Side-chain replacements in an antibody Fv against a SpoIIAA-like protein

The target is a SpoIIAA-like protein from Desulfobaculum bizertense, or possibly one domain of it. The site is a helical, largely hydrophobic surface with a few charged residues. All structures and binding effects described here are computed, not measured.

Target sequence: MIERIVLPQNSEALAFRICEKVTKEEYLDVVRPAAEEAFSGDKKIPLFIEVEPGTSFEVAALFEDSFVALKFHGKISRAAFVADEAWIKNTVSVVKTVLRIDAQTFPHEQRLDAIQWVTQ

Starting Fv: VH: QVQLKESGPGLVAPSQSLSITCTVSGFPLIAYDANWVRQPPEKGLEWLGMISIFGFTFYNSALKSRLSITKDNSKSQVFLKMNSLQTDDTARYYCAMGRHGEGIDYWGQGTLVTVSA VL: NIMMTQSPSSLAVSAGEKVTMSCKSSQSVYKEFIEKNLLAWYQQKPGQSPKLLIYWASTRASGVPDRFTGSGSGTDFTLTINSVQTEDLAVYYCHQYVSLGTFGGGTKLEIK

Predicted complex (target, then binder):
Amino acid sequence: MIERIVLPQNSEALAFRICEKVTKEEYLDVVRPAAEEAFSGDKKIPLFIEVEPGTSFEVAALFEDSFVALKFHGKISRAAFVADEAWIKNTVSVVKTVLRIDAQTFPHEQRLDAIQWVTQ
Amino acid sequence: QVQLKESGPGLVAPSQSLSITCTVSGFPLIAYDANWVRQPPEKGLEWLGMISIFGFTFYNSALKSRLSITKDNSKSQVFLKMNSLQTDDTARYYCAMGRHGEGIDYWGQGTLVTVSA
Amino acid sequence: NIMMTQSPSSLAVSAGEKVTMSCKSSQSVYKEFIEKNLLAWYQQKPGQSPKLLIYWASTRASGVPDRFTGSGSGTDFTLTINSVQTEDLAVYYCHQYVSLGTFGGGTKLEIK
């Protein structure tokens, strides 16, 4: 499940909470429209993604994510990933080096630190 | 100078596993999707799978239970493992690279794998 | 899976002639998000690895001569060689990459 959320004291950030199983349909119905809206302006915006423990992804959803990431990487000021699983850190490292996004991972106990960091 | 070179076993007995290493030079592997494609003798091309720039793997659905693709960006290497080989898995195996969403622009010369008793 | 059908399976022409070959997909290869048809054409000369000719259905890869033109959209695609040269003797493959990846069966071009 993917849910768009609003960060405390920052309505400009694009933020998602991700849990359970993520399907291609959810990705296309939730993430794509939200990204098109949020990245429609000239300003770069913060991106905040919270991944709950035990979250799994349908292979087709990962394929679609690659296109969204490539299209909008230049519109992102910073990206915070709140997750405890090791695989997310490897993905974020690629995002930093290939897409040149200022991105960091945070454990769930540091969620408030992640919100502060991504919004400055 | 861009080069992709596949290194594999040449001859494999039926029911055994295949491991092929693709070594890349002349460009940063991290920026490309890495594909594996095979071609049986006198037949067409068959896409096996890929590992994306993000590290996600995608496999030909008919073969997915037998395939594993991994990479090591620091060593500029891509790896193919295929299990339970049969004689109809005899083919030339290519590694091939492209930017995500574009065509497969760089191809190795391929390595011949023969499956026979 | 998306099936890819190429026709004809083979043809022979004289140098200087115009050649067209067809690639049809069982489902659309159009990716709405990037507004592109994710279809490529490859040339494989005898004893060589495949070489990318066209991607996004109609965009020539770097270094590919102007005589090679890709066209079509959705499910129906054409590769055209406007004035065939003797070095164009090859098998030509289409490839969809909108949903995993599928190659067509190939079209063999011979020069009389």

Numbering is sequential along each chain. Binder residues are marked VH or VL, and unmarked residues belong to the target. Initially, CDR-H2 covers nonpolar residues including L62, F63 and V94, while CDR-H3 and CDR-L1 meet around F67. Each mutant is made from, and compared with, the best design so far, called the baseline.

(1) VL S99→W replaces a CDR-L3 serine that has no stable contact with the target. The predicted consequence is a large improvement in binding. The tryptophan packs against V59, A60 and F63, and its broad ring probably buries nonpolar surface that serine cannot reach. This mutant becomes the baseline.

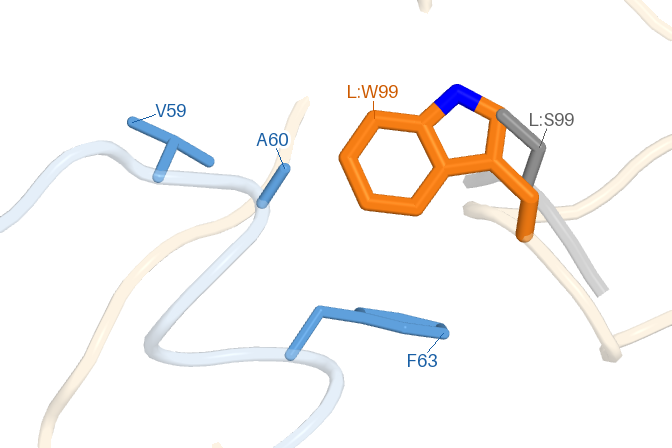
VL S99→W beside V59, A60 and F63, with the old side chain gray, the new one orange and target residues blue. Dashes in these pictures mark polar contacts in a single prediction; a bond that most other predictions lack is treated as absent in the text.

(2) VL F33→Y/VL W99→T changes that tryptophan and a CDR-L1 phenylalanine that touches R32, E36, F67, V68, K71 and F72, with a backbone hydrogen bond to K71. Carrying both replacements, the Fv is predicted to bind worse than the baseline. Tyrosine keeps only R32 and V68, and threonine makes no lasting contact. Several VH residues also leave V94, with VH I53 shifting to L70 and V98. Lost packing at either replaced position could be responsible.

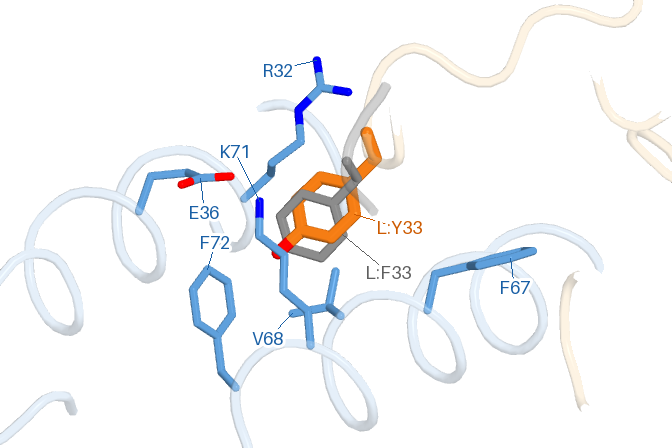
VL F33→Y with R32, E36, F67, V68, K71 and F72.

(3) VH T57→M/VL W99→V alters a CDR-H2 threonine that grazes V59 and the tryptophan lying over V59, A60 and F63. The computed call is that binding is sharply down. The complex cannot be modelled reliably, so the new contacts are unknown. Valine is plausibly too small to stand in for tryptophan, though the methionine may also contribute.

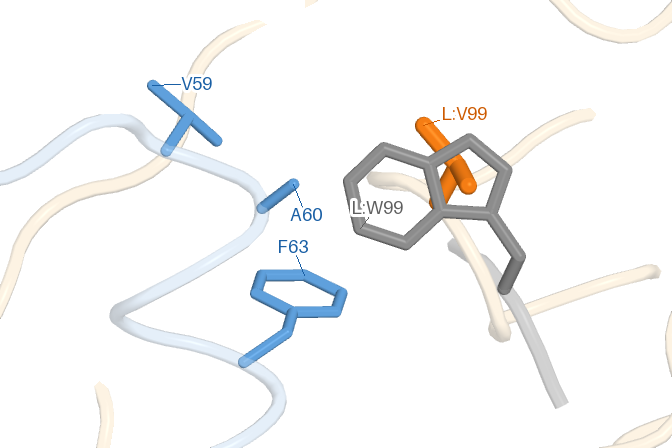
VL W99→V with V59, A60 and F63.

(4) VH M50→L/VL W99→M changes two residues that both rest on F63, the first from CDR-H2. In the prediction, binding worsens greatly. No dependable binding geometry emerges. Both new side chains are hydrophobic, which suggests that size and shape also matter around F63, but their effects cannot be separated.

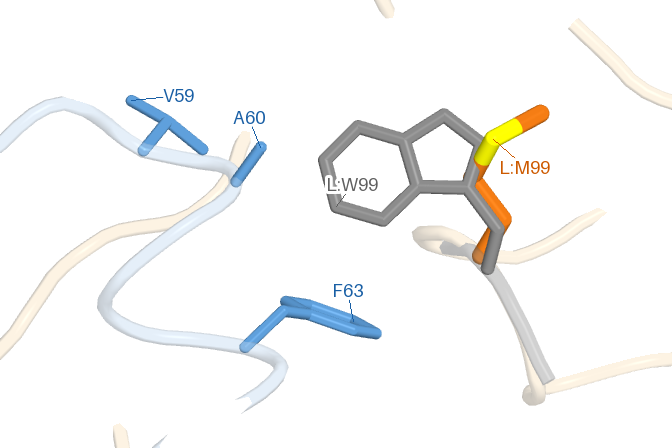
VL W99→M with V59, A60 and F63.

(5) VH F54→Y adds a hydroxyl to a CDR-H2 ring that contacts A69, V94 and L99. With this replacement, the Fv is expected to bind far worse than the baseline. Its placement on the target is uncertain, but a likely cause is the cost of burying a polar group among aliphatic side chains.

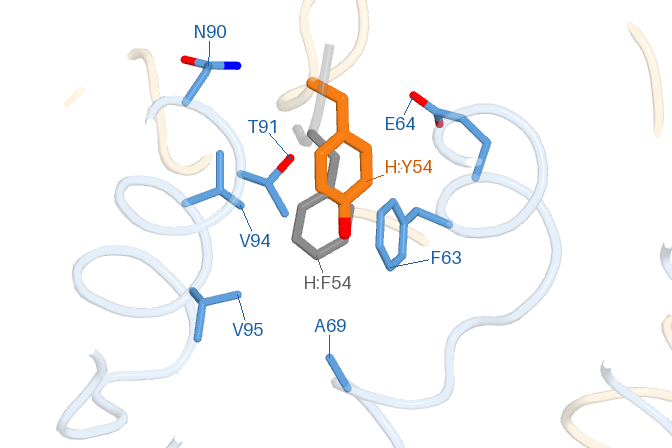
VH F54→Y with target residues including A69, T91, V94 and V95.

(6) VH I53→L exchanges a CDR-H2 isoleucine that touches V94 for its isomer. Here, predicted binding is up. Leucine still touches V94, while VH F58 loses its contact with L62, so the contacts do not explain the gain. Moving the branch point away from the backbone may ease the fit. The replacement joins VL W99 in the baseline.

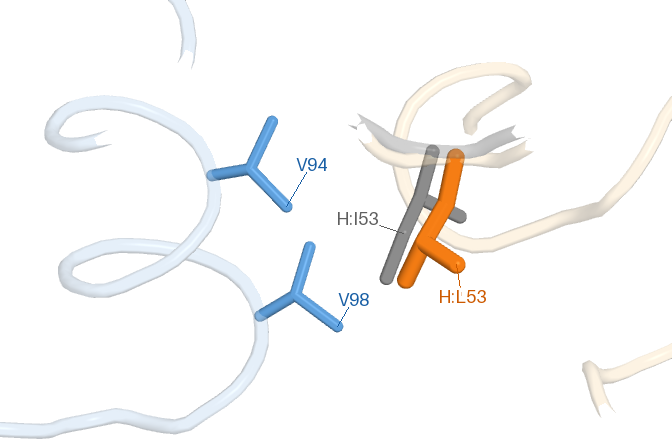
VH I53→L with V94 and V98.

(7) VH F54→Y is repeated on the new baseline, where the phenylalanine meets S66, V94 and L99. The modelled effect is that binding worsens. Tyrosine retains S66 and V94 but not L99. Elsewhere, VH H100 loses F63 and VH F58 regains L62. Two losses from the same single replacement suggest that this nonpolar patch accommodates a hydroxyl poorly.

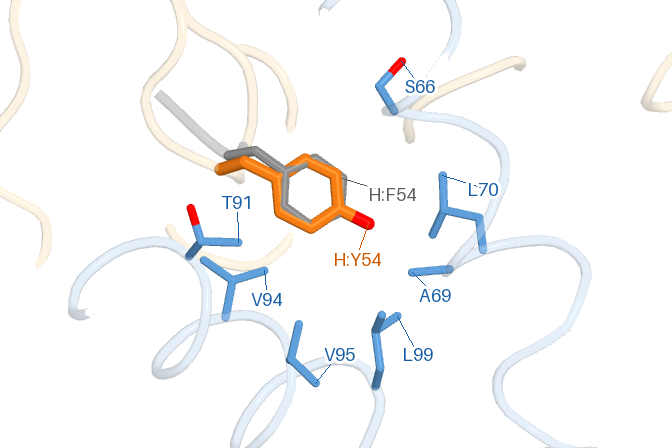
VH F54→Y with target residues including S66, A69, V94 and L99.

(8) VL V98→N puts an amide in place of a CDR-L3 valine that only brushes F63. Carrying it, the Fv is predicted to bind much like the baseline. Asparagine is equally peripheral, which probably explains the tolerance. VH F54 gains A69 and VH F58 gains L62, while VH M50 and VH H100 lose F63. The replacement is not kept.

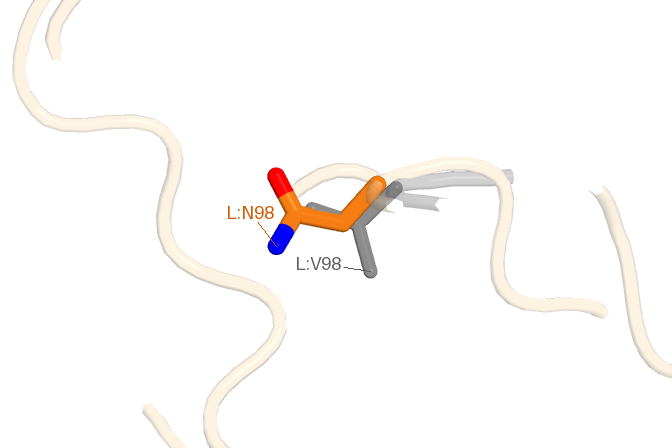
VL V98→N, with no target residue near enough to be shown.

(9) VH L53→P/VH F54→Q changes neighbours that share V94, the phenylalanine also reaching S66 and L99. The call for this pair is that predicted binding falls steeply. The mutant has no reliably modelled complex. Proline may distort CDR-H2, and glutamine brings a polar group to a hydrophobic patch. Either could account for the loss.

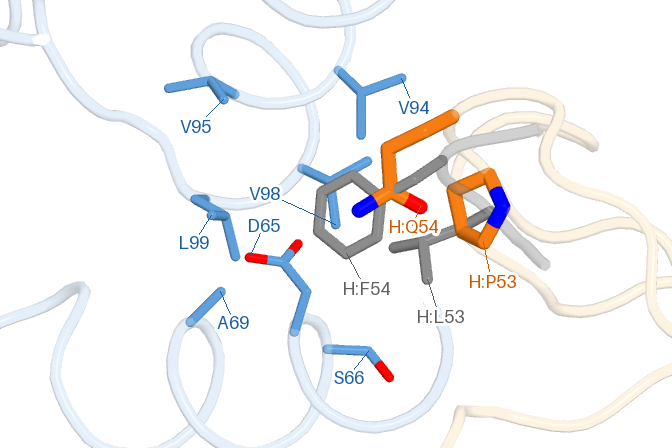
VH L53→P/VH F54→Q with target residues including S66, V94, V98 and L99.

(10) VL K31→R replaces a CDR-L1 lysine that forms a salt bridge with E64 and lies against F67. The computed consequence is weaker binding. Arginine preserves both interactions and adds F63, and VH F58 regains L62, so the contacts leave the loss unexplained. The bulkier charged group may fit less comfortably.

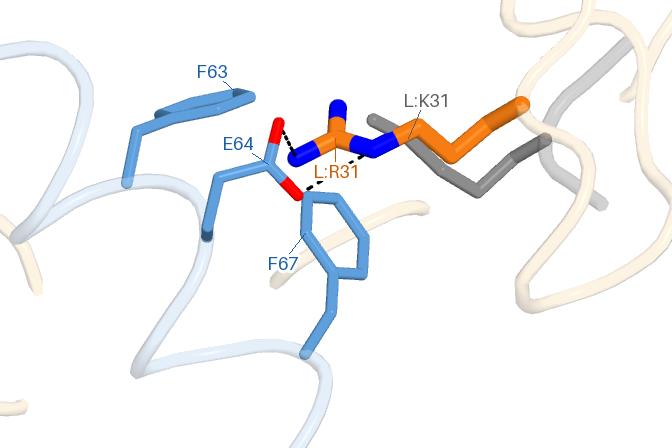
VL K31→R with F63, E64 and F67.

(11) VL Y97→P/VL W99→S alters a CDR-L3 tyrosine at the fringe of F63 and returns the tryptophan on V59, A60 and F63 to serine. With the pair, the Fv is expected to bind worse than the baseline. Proline stays marginal, serine holds no steady contact, and VH M50 loses F63. VH H100 gains a hydrogen bond to the F63 backbone, while VL K31 packs against E64 but nears the like-charged K24. Losing the tryptophan is the likely cause, given mutant 1, although proline may add to it.

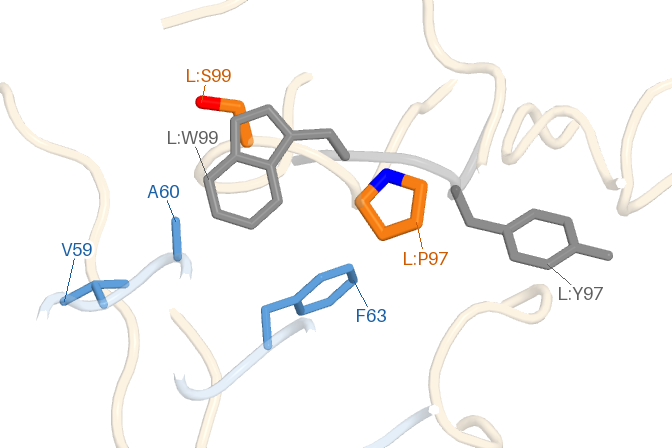
VL Y97→P/VL W99→S with V59, A60 and F63.

(12) VH H100→W/VL K31→W replaces the CDR-H3 histidine that contacts F63, S66, F67 and L70, along with the lysine paired with E64. Predicted binding here is far down. No trustworthy arrangement of the complex is found. Tryptophan cannot form the salt bridge and may be too large for the histidine's space, but neither effect is isolated.

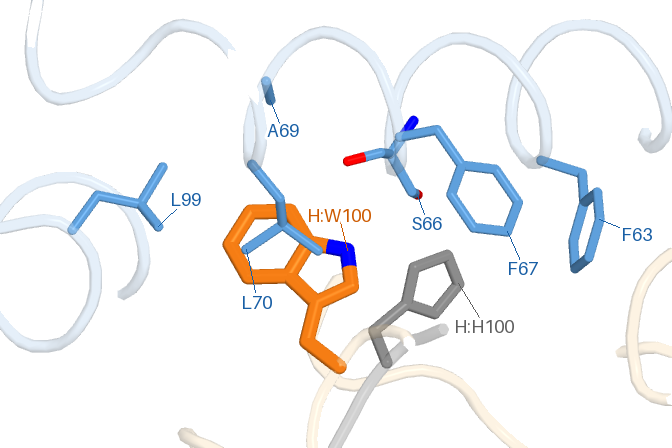
VH H100→W, overlaid on the baseline complex, with target residues including F63, S66, F67 and L70.

(13) VH F56→D/VH G101→K introduces charges at a CDR-H2 phenylalanine resting on L62 and a CDR-H3 glycine that skims F67. The modelled result is that binding worsens greatly. The Fv sits differently on the target, with the lysine forming a salt bridge to D65 and touching V68, and the aspartate lying against the like-charged E64. Repulsion and lost aromatic packing may outweigh the new ion pair.

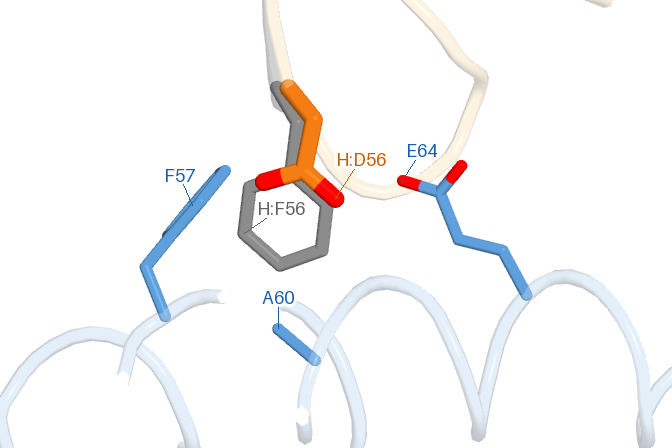
VH F56→D with F57, A60 and E64, the baseline Fv overlaid on the mutant's binding position.

(14) VH F58→N removes a CDR-H2 ring that contacts V59 and F63. Carrying asparagine, the Fv is predicted to bind about as well as the baseline. The new residue scarcely reaches V59, and VH M50 and VH H100 lose F63. However, VH F56 picks up F63 and S66, and VH H100 hydrogen-bonds to S66, which may compensate. The baseline is unchanged.

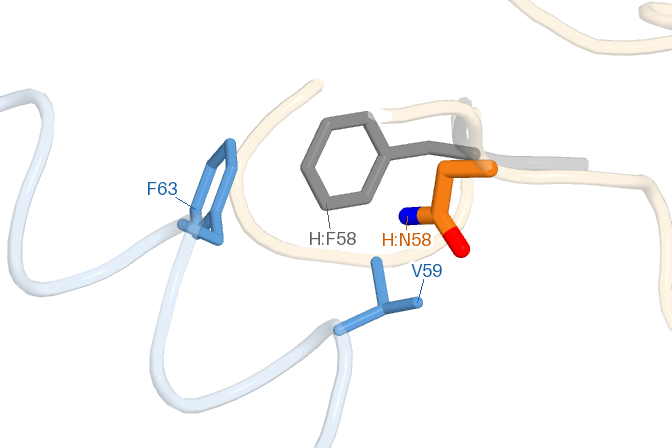
VH F58→N with V59 and F63.

(15) VH G101→T/VL F33→L changes the glycine near F67 and the phenylalanine spanning R32, E36, F67, V68, K71 and F72. The computed call is that binding is up. Threonine now packs against F67, while leucine gives up only E36 and keeps the backbone hydrogen bond to K71. Better coverage of F67 plausibly helps, but neither replacement can be credited alone. Both are kept.

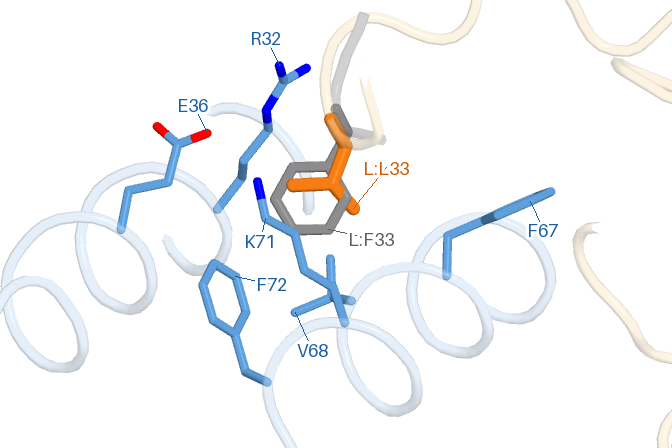
VL F33→L with R32, E36, F67, V68, K71 and F72.

The best design overall is mutant 15, which carries VH I53→L/VH G101→T/VL F33→L/VL S99→W. It is predicted to bind far better than the starting Fv. Its interface is modelled with confidence and also includes a salt bridge between VL E32 and R32.

Final Fv: VH: QVQLKESGPGLVAPSQSLSITCTVSGFPLIAYDANWVRQPPEKGLEWLGMISLFGFTFYNSALKSRLSITKDNSKSQVFLKMNSLQTDDTARYYCAMGRHTEGIDYWGQGTLVTVSA VL: NIMMTQSPSSLAVSAGEKVTMSCKSSQSVYKELIEKNLLAWYQQKPGQSPKLLIYWASTRASGVPDRFTGSGSGTDFTLTINSVQTEDLAVYYCHQYVWLGTFGGGTKLEIK

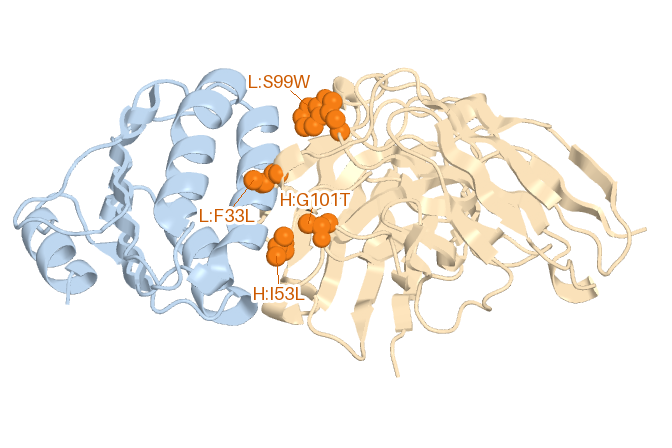
The final complex, with the target pale blue, the Fv pale orange and side chains that differ from the start as orange spheres.

Against this target, the predictions favor well-fitted hydrophobic coverage of the helices. The clearest preferences are tryptophan at VL 99 over V59, A60 and F63, leucine at VH 53 against V94, and phenylalanine at VH 54 against V94 and L99. Around F67, the favored arrangement has histidine at VH 100, threonine at VH 101 together with leucine at VL 33, and lysine rather than arginine at VL 31 to pair with E64. VH 58 and VL 98 each tolerate asparagine.

The predictions argue against even one added hydroxyl at VH 54 and against smaller residues at VL 99. On the weaker evidence of paired replacements, they also disfavor tyrosine at VL 33, proline at VH 53, charges at VH 56 and VH 101, and tryptophans at VH 100 and VL 31.